# Side-chain preferences of a nanobody against a bacilliredoxin

Target, a bacterial BrxA/BrxB family bacilliredoxin: MSMSFNQYMRDSIQPMRDDLTSIGFQELMTPEEVEATLPTAKGTALVVVNSVCGCAAGQCRPGVAQALQNEIAPDHLFTVFAGQEKEATAKAREYFAPYPPSSPSIALMKDGELVHFIERHSVENRSAAEIAAELKEVFDRFCK

Starting nanobody (VHH): EVQLVESGGGLVQAGGSLRLSCVASGITIGDELFAWYRQPPGNERDWVATIDYLGTAYADSVKGRFTVSRDNAKNTLYLQMNSLEPEDTATYYCWDFEGDIWGQGTLVTVSS

Predicted complex (target, then binder):
């Protein structure tokens, strides 16, 4: 049998997932997991909408990794993968109103409510270090 | 609103070449992951090629004959098809991975 797109994508995607899971992110794989987790998590939660695009690889994931070196950090780290876990991603986005869907994107939630959001266009227009600086400032403000 | 529109299909003799285009509107192609699929008559859609920020990948059946590329100034994805065979006859689709948006397709018929 010829190689399927799904097999190709699984092999290509795994390092992108590992970039977040290796630094403590929990992947939310189903809409049921998202519903059980995001509105009920006590304290602060950072939610990354992961993506296969270059700005996710060069800017979003490295910027998040750098930001998490901050002394003050979110209590919980969650991620959904746009284009892979489509239903989980769509469910997570319900908690990010009024922002339209975009990926990659970064949400900070506090006690189930969105308090900060970085859209795809803000990621792709900045360096990883600039994104990290914004996130560290946001962590200092909301995660104490 | 995001749309993908394929063009460039047609009738070509075996051994010939065609270049397909996929013009995007409502989304910037940039370094995003896009793919070409094809649907032979009476069959399922088969993956043909992918392009992303790291490079390109091809199904074994088209390696060395097909080349995917993009022109960001025109917001257009291309599929250059060389050394065409009758087995390449299909409707060709471009696909936006993250948005799950498909074009309407362009028919390629390769006669022997």
């Amino acid at each position: 049998m010829s190689m399927s797109f799904n097999q190709y994508m699984r092999d290509s995607i795994q390092p992108m997932r590992d970039d977040l899971t290796s630094i403590g992110f929990q992947e939310l794989m189903t809409p049921e997991e998202v519903e059980a987790t995001l509105p009920t998590a006590k304290g602060t939660a950072l939610v990354v909408v992961n993506s296969v695009c270059g700005c996710a690889a060069g800017q979003c994931r490295p910027g998040v990794a750098q930001a998490l070196q901050n002394e003050i950090a979110p209590d919980h780290l969650f991620t959904v993968f746009a284009g892979q876990e489509k239903e989980a991603t769509a469910k997570a986005r319900e908690y990010f109103a009024p922002y339209p869907p975009s990926s990659p994107s970064i949400a900070l939630m506090k006690d189930g409510e969105l308090v900060h959001f970085i859209e795809r266009h803000s990621v792709e227009n900045r360096s990883a270090a600039e994104i990290a600086a914004e996130l560290k400032e946001v962590f200092d403000r909301f995660c104490k | 609103e995001v749309q993908l529109v394929e063009s460039g299909g047609g009738l070509v003799q075996a051994g010939g070449s065609l270049r397909l285009s996929c013009v995007a509107s409502g989304i910037t192609i940039g370094d995003e992951l896009f793919a070409w699929y094809r649907q032979p008559p009476g069959n399922e859609r088969d993956w043909v090629a992918t392009i992303d920020y790291l490079g390109t990948a091809y199904a074994d059946s088209v390696k060395g004959r097909f080349t995917v590329s993009r022109d960001n100034a025109k917001n257009t994805l291309y599929l250059q098809m060389n050394s065409l065979e009758p087995e390449d006859t299909a409707t060709y689709y471009c696909w936006d991975f993250e948005g799950d948006i498909w074009g309407q397709g362009t028919l390629v018929t390769v006669s022997s």

The site on the target took in a helical stretch bearing F5, Y8 and M9, the segment from S51 to A57, the residues from A82 to K86, and helical R120 and E124. Both chains are numbered sequentially, without an antibody numbering scheme. Target residues are labelled as such below, and all others belong to the nanobody. All structures and binding outcomes were computed, and none was measured.

## CDR2 and the target's cysteine segment

The first mutant combined Y53F in CDR2 with E98R in CDR3, and its predicted affinity was lower than that of the start. Y53 had rested against target C53, G54 and A57, while E98 had hydrogen-bonded to target S51 and S103. The mutant could not be placed reliably. Arginine is longer than glutamate and donates hydrogen bonds instead of accepting them, so it may have fitted poorly between the serines.

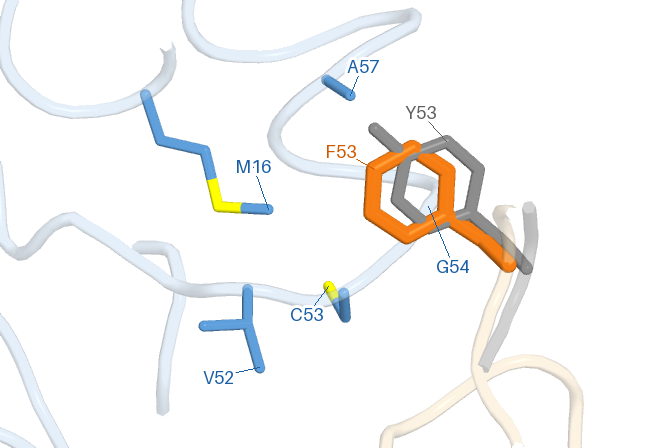
Y53F laid onto the earlier pose, with the old side chain gray, the new one orange, and target M16, V52, C53, G54 and A57 blue. Each close-up shows one of several predicted models, with close polar atoms joined by dashes; only those that persist from model to model count as bonds in the text.

Y53F alone left predicted affinity essentially unchanged, and the start remained the best design so far. Phenylalanine kept the three contacts of tyrosine and also reached target M16 and V52. The hydroxyl therefore seemed dispensable, which pointed to E98R as the cause of the previous loss.

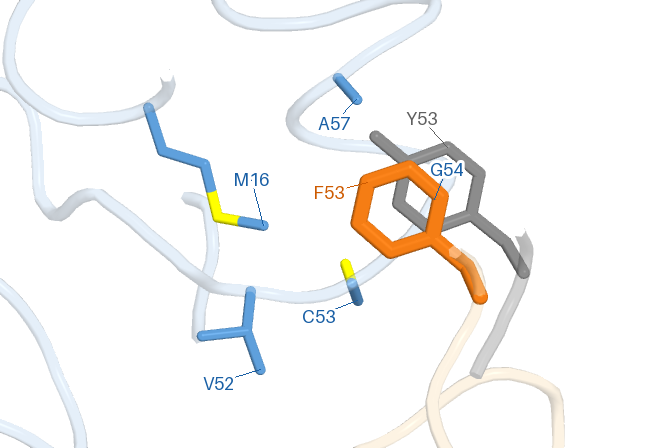
Y53F beside target M16, V52, C53, G54 and A57.

With Y53N, predicted affinity fell. No dependable pose emerged, but a small polar amide probably could not cover target C53, G54 and A57 as either aromatic ring had.

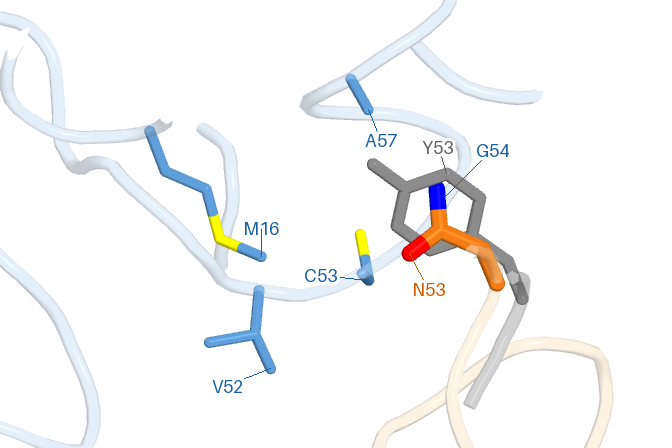
Y53N with target M16, V52, C53, G54 and A57.

## CDR1 and CDR3

The CDR1 swap T28N raised predicted affinity and was carried forward. Neither threonine nor asparagine made a consistent contact with the target at this stage, so the contacts did not explain the gain.

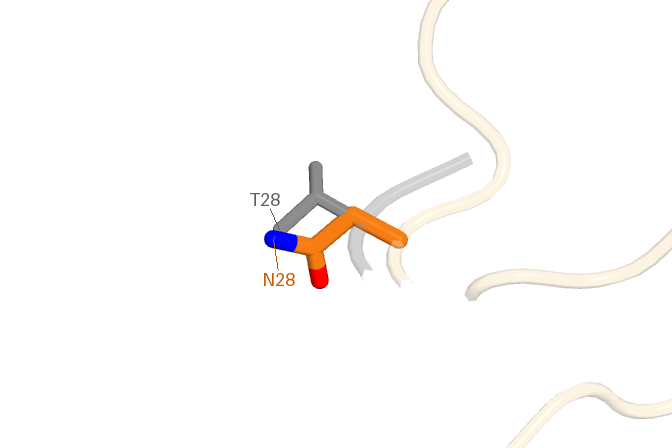
T28N, with no target residue near enough to be drawn.

D31E in CDR1 and F97Y in CDR3 together gave a higher predicted affinity, and both were kept. E31, like the aspartate before it, lay against target G54 and hydrogen-bonded to the backbone of target G54 and C55. Y97 retained the ring's contacts with target F5, M9, V52 and G83, and added hydrogen bonds to target Q84 and the G83 backbone, although E98 lost one to the backbone of target V52. Tyrosine plausibly suited a nonpolar patch with a polar rim, but neither swap was tested alone.

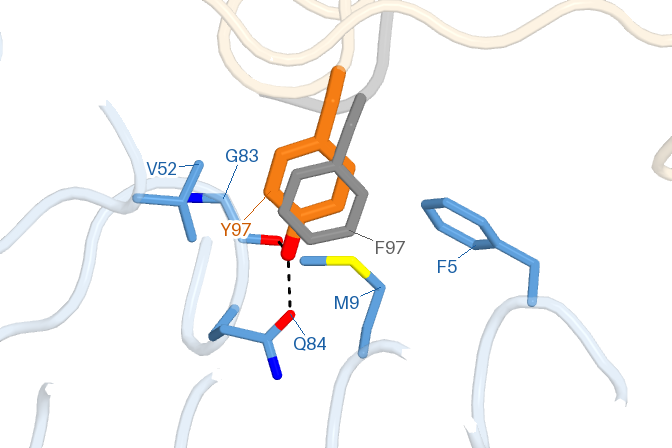
F97Y among target F5, M9, V52, G83 and Q84.

Predicted affinity was far lower for the mutant carrying L33E in CDR1 and E98M, which adopted a different pose. L33 had nestled against target F5, M9 and V52, whereas E33 formed a salt bridge with target R120 and sat near the like-charged target E124. M98 gave up the hydrogen bond to target S51 and only grazed the surface. Putting a charge at a nonpolar contact and removing one from a polar contact may both have been costly.

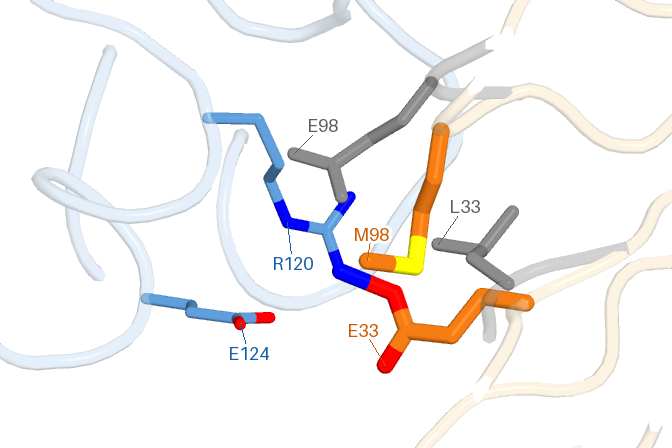
E98M and L33E with target R120 and E124, the old binder laid onto the new pose.

Pairing T50G in CDR2 with D100Y in CDR3 also lowered predicted affinity sharply. T50 had touched target Y8, and D100 had formed a salt bridge with target K86. Glycine has no side chain to offer the ring, and tyrosine has no charge to offer the lysine. The modelled pose was uncertain, and either loss could have been responsible.

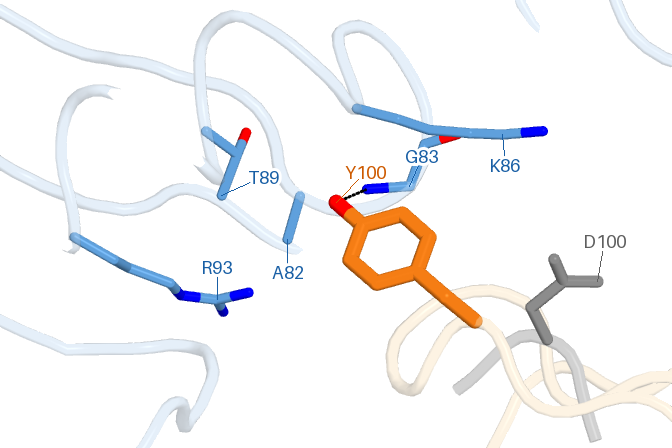
D100Y with target A82, G83, K86, T89 and R93.

A mutant with Y97M and E98H had much lower predicted affinity than the best design so far. Its placement was unresolved. Methionine lacks the ring and hydroxyl with which Y97 had engaged target F5, M9 and Q84, and histidine may have been a poor substitute for the carboxylate beside target S51.

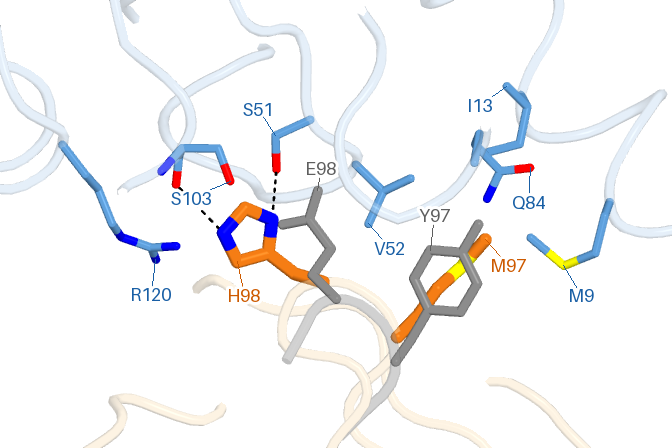
E98H and Y97M with target M9, I13, S51, V52, Q84, S103 and R120.

E31I with Y97R produced another large fall in predicted affinity, again without a trustworthy pose. Isoleucine removed a polar side chain from beside the backbone of target G54 and C55. Arginine brought a charge to the position that had faced target F5, M9 and V52, where burying it would probably be unfavorable.

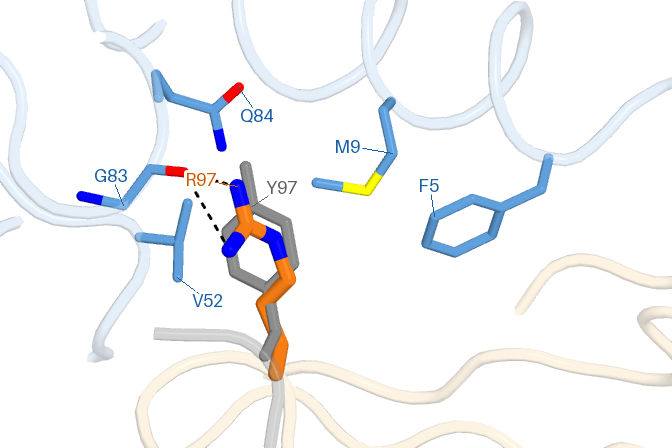
Y97R with target F5, M9, V52, G83 and Q84.

## The aromatic contacts

When Y53F was combined with W95V in CDR3, predicted affinity dropped steeply. F53 preserved the contacts with target C53, G54 and A57, but the small valine did not maintain tryptophan's contact with target F5. Elsewhere, E31, framework W47 and Y97 lost packing contacts with target G54, S4 and V52, respectively. Since Y53F had been neutral on its own, losing the large indole was the likelier cause.

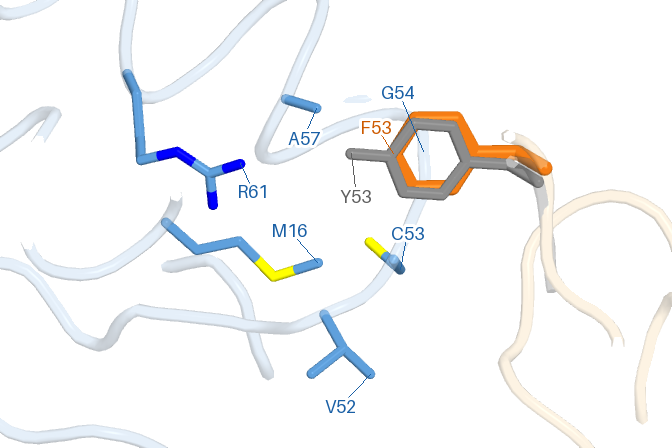
Y53F near target M16, V52, C53, G54, A57 and R61.

The mutant bearing Y53F and Y97D likewise showed far lower predicted affinity. It could not be positioned with confidence. Given the earlier tolerance of F53, suspicion fell on aspartate, which is short and charged where tyrosine had spanned target F5, M9 and V52.

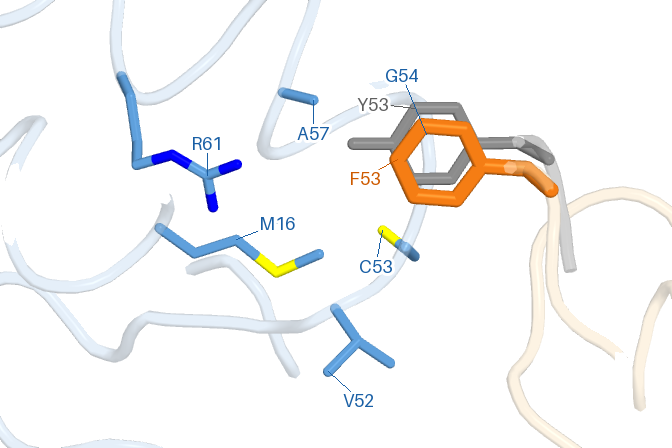
Y53F alongside target M16, V52, C53, G54, A57 and R61.

E32S in CDR1, together with Y97I, greatly reduced predicted affinity. Serine lost the salt bridge to target R120 and merely brushed target C53. Isoleucine still met target F5 and M9, but neither reached target V52 nor made tyrosine's hydrogen bonds. E98 regained its bond to the backbone of target V52, while E31 lost its packing against target G54. A nonpolar side chain alone may not have sufficed at position 97, although E32S could have shared in the loss.

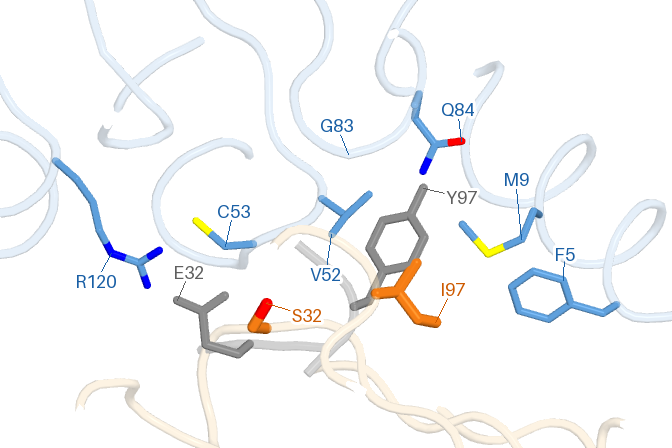
Y97I and E32S with target F5, M9, V52, C53, G83, Q84 and R120.

## The surfaces around target Y8 and R120

Predicted affinity rose with E32I and the CDR2 swap A57L, making this mutant the best design so far. I32 replaced the salt bridge with packing against target R120, whose side chain has a nonpolar stem. L57 offered target Y8 a larger surface than alanine had. T50 gained a contact with target F5 and E98 bonded to the backbone of target V52, while W47 lost contact with target S4 and Y97 its packing against target G83. The salt bridge thus appeared dispensable, though the gain could not be assigned to either swap.

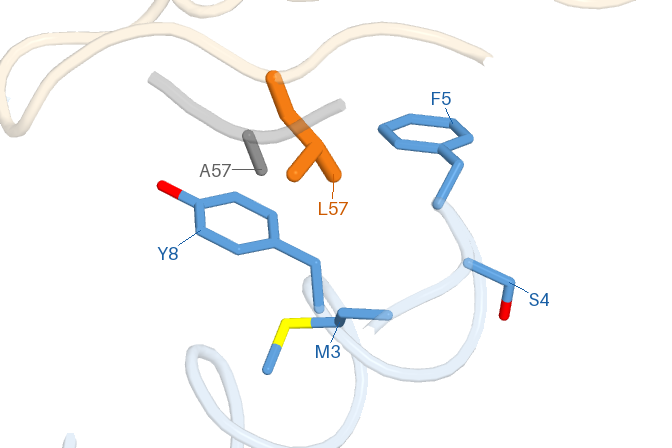
A57L beside target M3, S4, F5 and Y8.

Introducing L33K and L57K made predicted affinity much lower and left the pose in doubt. The leucines had covered target F5, M9 and V52, and target Y8, respectively. As with L33E, a charge at position 33 probably clashed with its nonpolar surroundings, but K57 may also have contributed.

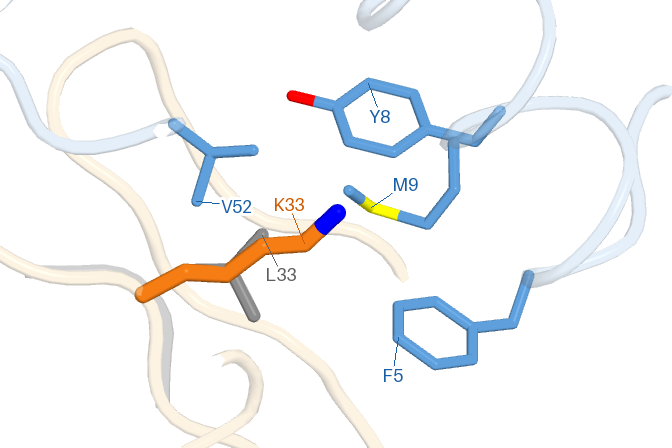
L33K laid onto the earlier pose, with target F5, Y8, M9 and V52.

The combination of I27D in CDR1 and Y53W gave a far lower predicted affinity. I27 had only skimmed target R120, whereas D27 placed a negative charge near target E124. W53 touched target M16, V52, C53 and G54 but no longer target A57. Charge repulsion, an oversized ring, or both could have accounted for the result.

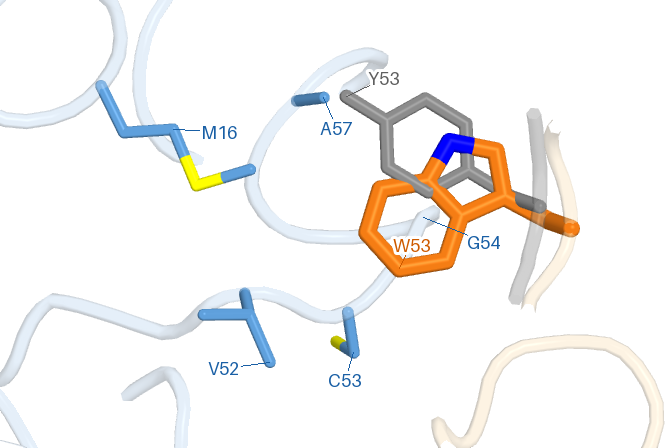
Y53W with target M16, V52, C53, G54 and A57.

G30A in CDR1 and L54R in CDR2 yielded higher predicted affinity, and both were retained. Position 30 stayed in marginal contact with target R120. L54 had scarcely reached target Y8, but the long, polar arginine hydrogen-bonded to both target Y8 and S12. These bonds offered a plausible explanation, although alanine might also have helped by stiffening its loop.

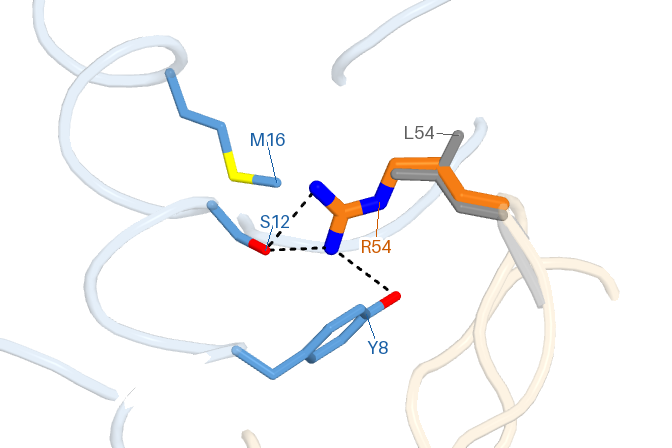
L54R with target Y8, S12 and M16.

## The interface as a whole

The best design overall carried T28N, G30A, D31E, E32I, L54R, A57L and F97Y. Its predicted affinity was far higher than that of the start, and its interface was modelled with confidence. In this complex, N28 lay against target E124 and hydrogen-bonded through its backbone to target R120.

Resulting nanobody: EVQLVESGGGLVQAGGSLRLSCVASGINIAEILFAWYRQPPGNERDWVATIDYRGTLYADSVKGRFTVSRDNAKNTLYLQMNSLEPEDTATYYCWDYEGDIWGQGTLVTVSS

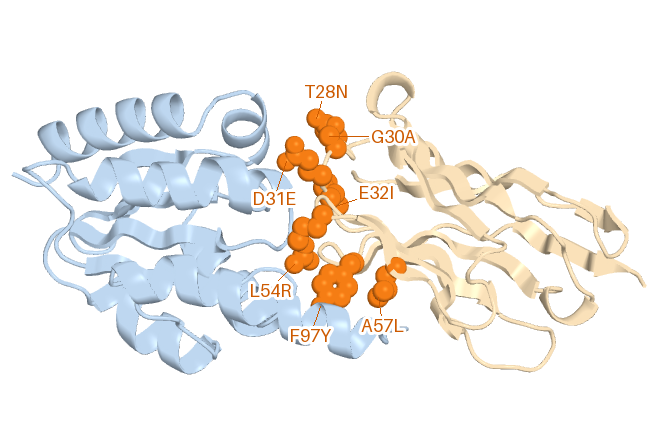
The whole final complex, with the target pale blue, the nanobody pale orange, and side chains that differ from the start as orange spheres.

The predictions favored a nonpolar core over target F5, M9 and V52, built from L33, W95 and Y97 and flanked by W47 and T50. Tyrosine at 97 could also hydrogen-bond to target Q84. Position 53 suited tyrosine or phenylalanine against the cysteine segment, with E31 bonding to the target backbone nearby. Around this core, the favored design kept E98 for target S51 and S103, and D100 for target K86. It also set L57 against target Y8, R54 within bonding reach of target Y8 and S12, and N28 and I32 beside target R120.

The predictions argued against a charge at 33 or 97, loss of the ring at 53, 95 or 97, replacement of the acids at 98 and 100, and an added acid near target E124. Most of these preferences came from paired swaps, so they are less certain for any single position.